# Substitutions in a minibinder against a Burkholderiales head decoration protein

Target, the head decoration protein: MAYDYAKTAATAQRLLTKFGAAGTLKSQTPGAYNPATGAAAITTFSQGCTAAVFDVEQKLVDGTNVLAGDKTAYVATVNVAAPVPGHILTWQAKDYRVITVKTLAPAGMAVLYELLMRP

Starting minibinder: GPPMSRSERRRLRNFASRMMEIIEDLFRSAVRSARSEGDRELLEELRRIAELDREAFADLARAAQ

The predicted pose of the binder on its target:
């Protein structure tokens, strides 16, 4: 009997939409090198998302992997490609560098992205 | 029903808890304000809004079972 994790993803999206805020996930990719200019064009890819951002719980701070100024983000997954480390979340006019991503995906369906981020 | 792992259930419960903290802060602040102004109709409306949000949390709790 398969549980409907699509419903769970939709519920997470509903809560994030109501109590979180819109954000933008960004990545930059170097394009082809142009020997005439000595540079590669930078392509920025952006996608909209809905997220809630919190301070990391103090009990999780260890001074190496998780630092005191780190943030936790929960990001809705519906129609959002999973971010990867090095992407930037712009949320409430602030930029956060994504450090780790944990995807909650029971039975292979992504319900929630959990990000550790650094201002 | 289909099992989440123990780790997955804990992570979903943590998410629900963090969202509930936002709701509780908003609700507590609004109730304090409504009481300060003696606005009983606003207090009742805040109760109705909180009940609708509880349905979303009940859905997450069932998924985490």
């Amino acid at each position: 009997m398969a549980y409907d994790y699509a419903k769970t993803a939709a519920t997470a999206q509903r809560l994030l939409t109501k109590f979180g805020a819109a954000g933008t996930l960004k990545s930059q990719t170097p394009g082809a090198y142009n020997p005439a200019t000595g540079a590669a064009a930078i392509t920025t890819f952006s996608q909209g998302c809905t997220a809630a951002v919190f301070d990391v719980e103090q009990k999780l701070v260890d001074g190496t992997n998780v630092l005191a100024g780190d943030k936790t983000a929960y990001v809705a997954t519906v129609n959002v490609a999973a971010p990867v480390p090095g992407h930037i979340l712009t949320w409430q006019a602030k930029d956060y560098r994504v450090i780790t991503v944990k995807t909650l995906a029971p039975a292979g369906m992504a319900v929630l992205y959990e990000l550790l981020m650094r201002p | 029903g289909p099992p989440m792992s123990r780790s997955e259930r804990r992570r979903l419960r943590n998410f629900a808890s963090r969202m509930m903290e936002i709701i509780e802060d908003l609700f507590r602040s609004a109730v304090r304000s409504a009481r300060s102004e003696g606005d009983r109709e606003l207090l009742e409306e805040l109760r109705r809004i909180a009940e609708l949000d509880r349905e979303a949390f009940a859905d997450l709790a069932r998924a985490a079972q």

Every structure and outcome here came from a model's predictions, and none from experiment.

## Around the target's Phe19 and Pro106

We began with p.Asp53Ser, which was superior to the starting design by the score. In the binder's second helix, Asp53 had formed a salt bridge with target Lys18 and rested against Phe19. Serine merely grazed Phe19, which now met binder Ile49 instead of Ile22. Perhaps removing a charge from beside that ring outweighed the lost bridge. This design became the template for further substitutions.

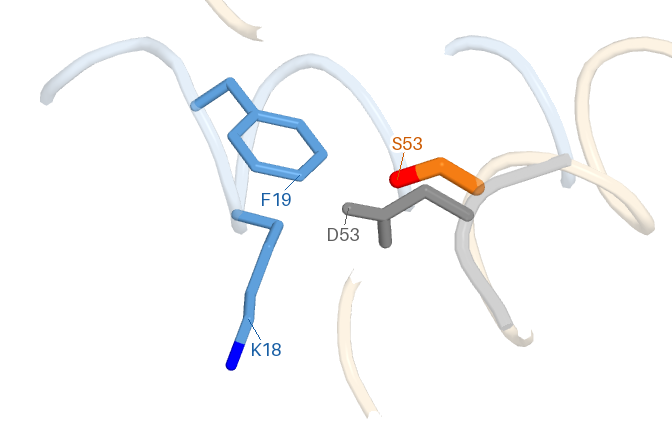
The p.Asp53Ser substitution near target Lys18 and Phe19, with the old side chain gray, the new one orange and target residues blue. The close-ups each come from a single predicted structure, whose polar contacts are dashed; only those that persist from model to model count as bonds in the text.

Next came p.Leu12Tyr with p.Asn14Leu, predicted to weaken binding greatly. In the first helix, Leu12 had leaned on target Leu104, while Asn14 only brushed Tyr74. The model could not place this design reliably, leaving either substitution as a possible cause.

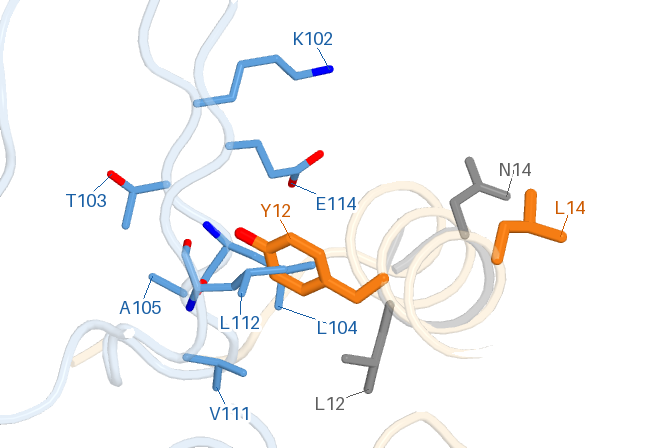
The p.Leu12Tyr and p.Asn14Leu design laid onto the template's pose, near target Lys102, Leu104 and Leu112.

Combining p.Glu8Leu with p.Ser53Tyr gave a far inferior score. Binder Glu8, in the first helix, had lain against target Pro106, and Ser53 at the edge of Phe19. No trustworthy complex emerged to show the new contacts.

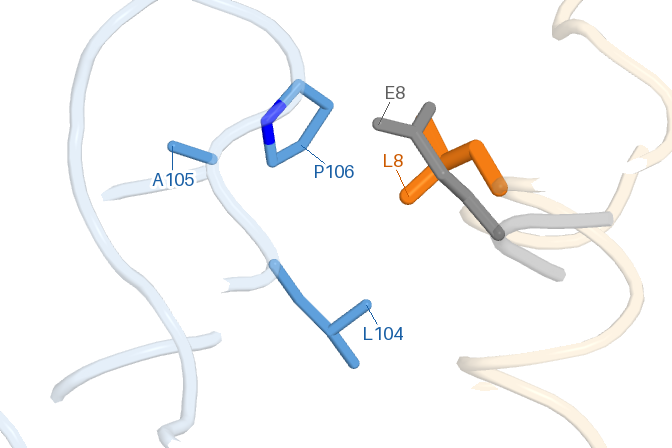
The p.Glu8Leu substitution near target Leu104, Ala105 and Pro106.

On its own, p.Glu8Leu was also predicted to weaken binding sharply, again with an uncertain pose. Leucine beside target Pro106 was therefore enough to account for the previous result, and tyrosine's effect remained unknown.

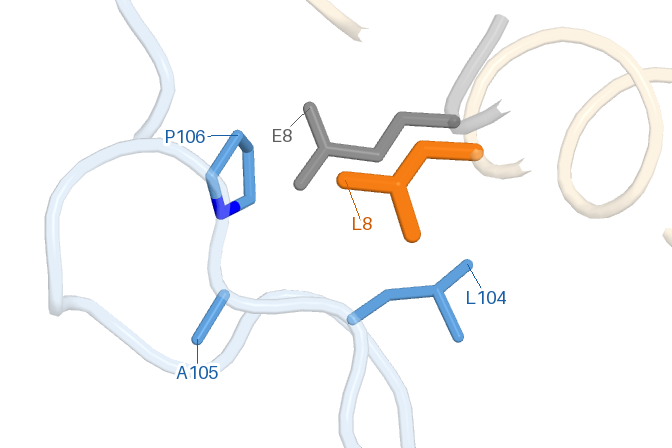
The lone p.Glu8Leu substitution beside target Leu104, Ala105 and Pro106.

With p.Ile23Ala and p.Ala63Val, the score hardly moved. Binder position 23 still reached target Phe19, and Ile22 regained contact with that ring. Near the binder's C-terminus, Ala63 had nestled against target Tyr3 and Thr8, whereas valine skimmed Tyr5 and Thr8. We kept the template.

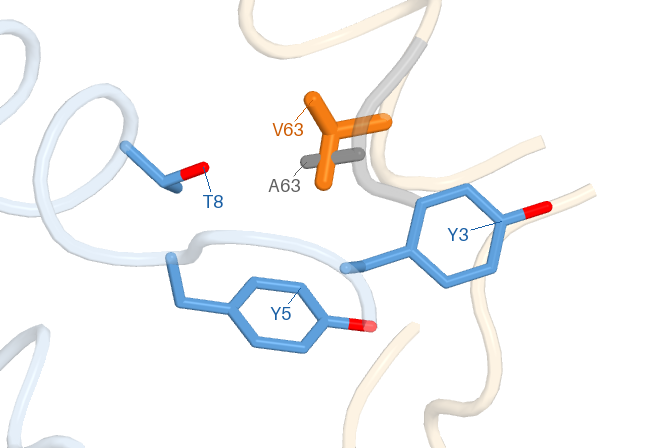
The p.Ala63Val substitution near target Tyr3, Tyr5 and Thr8.

The pair p.Leu12Arg and p.Ile49Leu proved far inferior by the score. The original residues had touched target Leu104 and Phe19, respectively. A charge may suit the greasy Leu104 poorly, but without a credible pose or separate designs, that was only a guess.

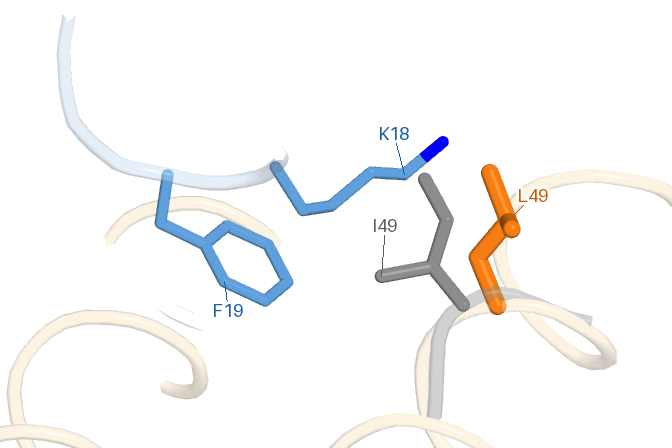
The p.Ile49Leu substitution laid onto the template's pose, near target Lys18 and Phe19.

## The target's Arg14, Lys18 and Leu104

Together, p.Ile49Arg and p.Ala56Asp were predicted to strengthen binding greatly. Arg49 kept isoleucine's contact with target Phe19. Ala56 had touched only Leu15, but aspartate also reached Thr11 and formed salt bridges with target Arg14 and Lys18. Binder Ser53 gained a hydrogen bond to Lys18, while Asp59 lost its bridge to Arg14. An acid between two positive side chains offered a plausible explanation, although neither substitution was tested alone. Both entered the template.

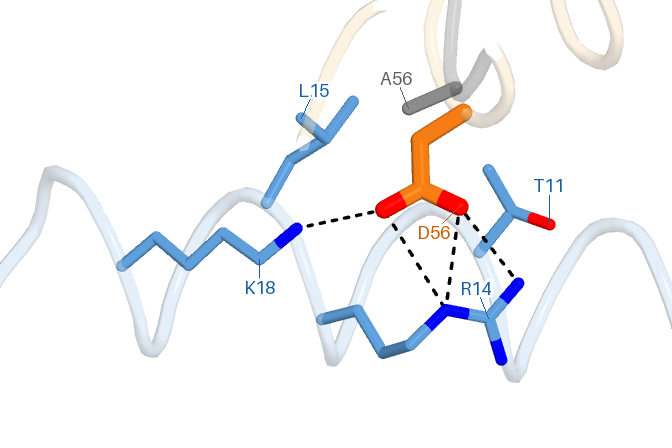
The p.Ala56Asp substitution among target Thr11, Arg14, Leu15 and Lys18.

By the score, p.Glu8Phe was far inferior. The ring kept glutamate's contacts with target Leu104 and Pro106 and added Tyr5. However, binder Gly1 and Pro2 lost their hydrogen bonds to target Tyr3 and Tyr5, and Pro2 left Ala107. The extra contact seemed to come at the expense of the binder's N-terminal loop.

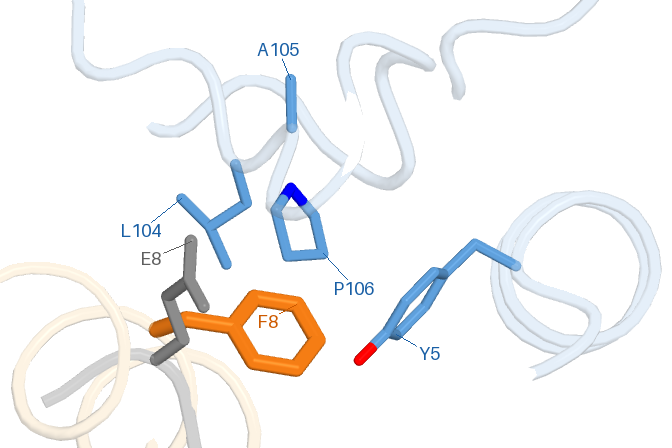
The p.Glu8Phe substitution near target Tyr5, Leu104 and Pro106.

A large weakening of binding was predicted for p.Glu8Ile with p.Asp56Glu, and the model found no dependable pose. Isoleucine resembled the earlier hydrophobic replacements beside target Pro106, while glutamate lengthened the acid facing Arg14 and Lys18. Their effects could not be separated.

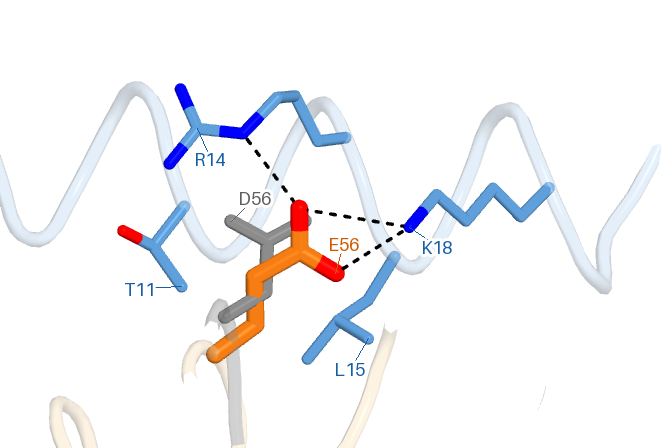
The p.Asp56Glu substitution near target Thr11, Arg14, Leu15 and Lys18.

The design carrying p.Asn14Ser and p.Leu60Lys scored as far inferior, with its placement unresolved. Binder Asn14 had scarcely met target Tyr74, but Leu60 had covered Thr11 and Leu15. Putting a charge on that largely nonpolar patch was the likelier cause, though unproven.

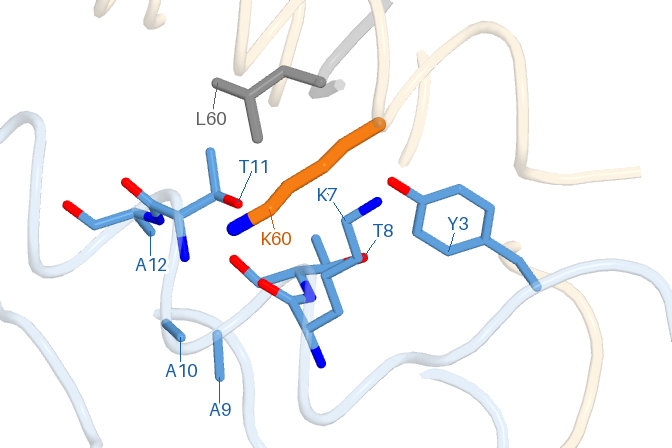
The p.Leu60Lys substitution laid onto the template's pose, near target Lys7, Thr8 and Thr11.

## The binder's N-terminal loop and its surroundings

Then came p.Pro3Gly with p.Ile23Ala, predicted to strengthen binding. Binder Pro3 had only glanced off target Tyr5, whereas glycine made a backbone-to-backbone hydrogen bond with Ala107. Glycine is flexible and has the amide hydrogen that proline lacks, either of which might have helped. The loop rearranged its other contacts, and binder Glu8 gained a hydrogen bond to the target's Ala105 backbone. Ala23 still touched Phe19. The new contacts pointed toward glycine without isolating it, and the template took both substitutions.

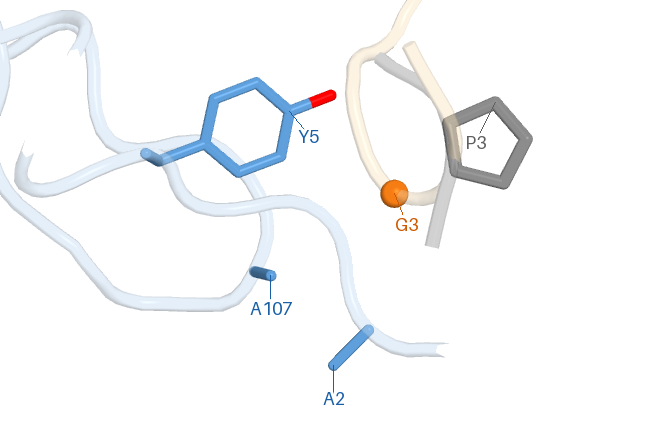
The p.Pro3Gly substitution near target Ala2, Tyr5 and Ala107.

Reversing a charge with p.Glu8Lys made the design far inferior by the score. Lysine lay against target Leu104 and Pro106, but the hydrogen bond to Ala105 disappeared, as did the one between binder Gly3 and target Ala107. As with phenylalanine, the loop appeared to be disturbed.

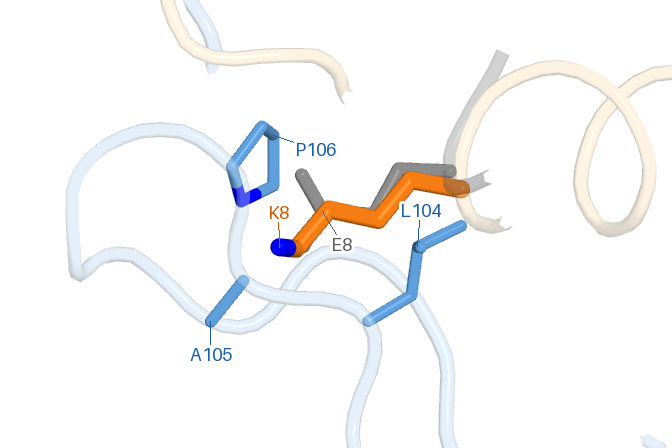
The p.Glu8Lys substitution beside target Leu104, Ala105 and Pro106.

For p.Glu8Gln, predicted binding was essentially unchanged, and the template stayed. Glutamine kept the contact with target Leu104 but lost the bond to Ala105, so neither that bond nor the negative charge seemed essential. What glutamine shared with glutamate, unlike the other replacements, was a polar group of similar shape and reach.

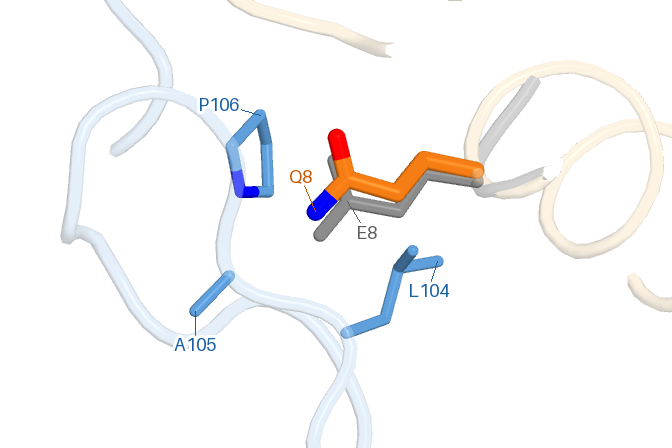
The p.Glu8Gln substitution beside target Leu104, Ala105 and Pro106.

The combination of p.Asn14Val and p.Ala63Val came out about level by the score and was not carried forward. Binder position 14 remained marginal to target Tyr74. Val63 touched target Tyr3 and Tyr5, giving up alanine's Thr8 contact and backbone hydrogen bond to Tyr3. Both sites appeared to have some latitude.

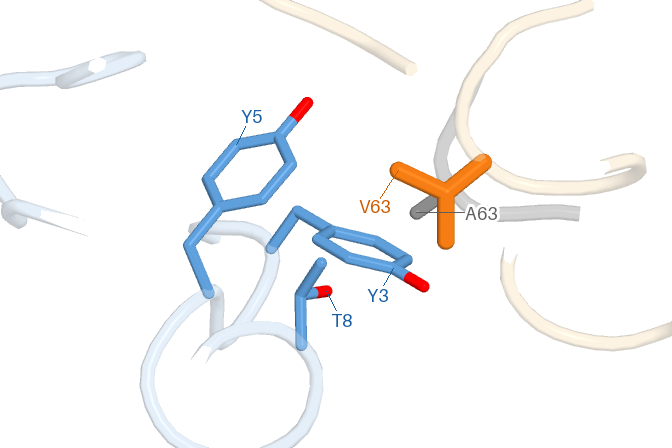
The p.Ala63Val substitution alongside target Tyr3, Tyr5 and Thr8.

## The target's Phe19 and Phe54

The model predicted weaker binding for p.Ala23Gln. Glutamine still touched target Phe19, and binder Met19 now reached it too, but Leu26 and Phe27 lost contact with the ring. Since both isoleucine and alanine had been tolerated here, a long polar side chain may have unsettled this hydrophobic cluster.

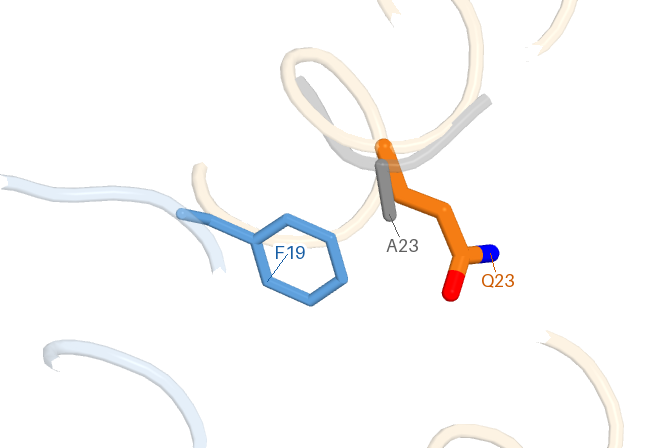
The p.Ala23Gln substitution next to target Phe19.

With p.Ile22Thr, the score held roughly steady. Binder Ile22 had pressed against target Phe19 and Phe54, which the smaller threonine only brushed. Binder Met19 shifted from target Leu15 toward Phe19 and Ala52, perhaps compensating. The template retained isoleucine.

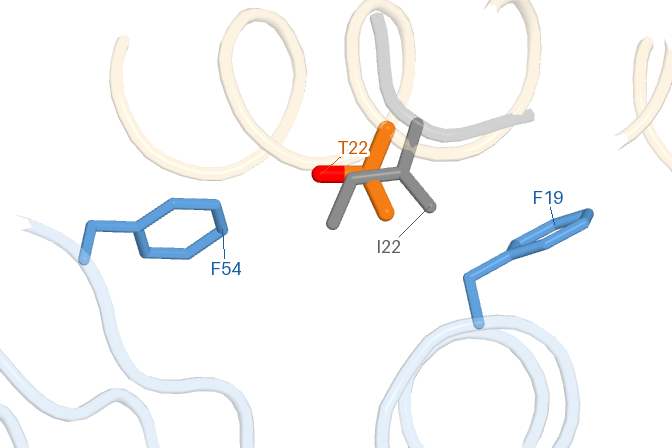
The p.Ile22Thr substitution near target Phe19 and Phe54.

## The whole interface

The best design carried p.Pro3Gly, p.Ile23Ala, p.Ile49Arg, p.Asp53Ser and p.Ala56Asp. It was far superior to the start by the score, with a confidently modelled interface.

Its sequence was: GPGMSRSERRRLRNFASRMMEIAEDLFRSAVRSARSEGDRELLEELRRRAELSREDFADLARAAQ

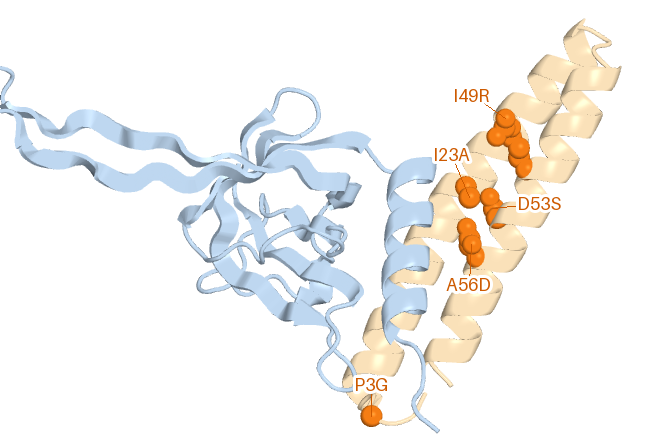
The final complex, with the target pale blue, the binder pale orange and side chains differing from the start as orange spheres.

So what did this target want? The predictions favored a hydrophobic core, with binder Phe15, Met19, Ile22, Leu26, Phe27, Phe57 and Leu60 covering target Leu15, Leu16, Phe19, Phe54 and Tyr74, and Leu12 against Leu104. Most of that evidence came from contacts rather than isolated substitutions. Beside the core, the favored design had binder Asp56 between target Arg14 and Lys18, a small serine at 53, and Arg11 paired with target Glu114. It also had glycine at binder position 3, bonded to the target's Ala107 backbone, and a small nonpolar residue at 23.

The predictions favored glutamate or glutamine at binder position 8, and argued against leucine, phenylalanine or lysine there and glutamine at 23. Less certainly, they cautioned against tyrosine or arginine at 12 and lysine at 60.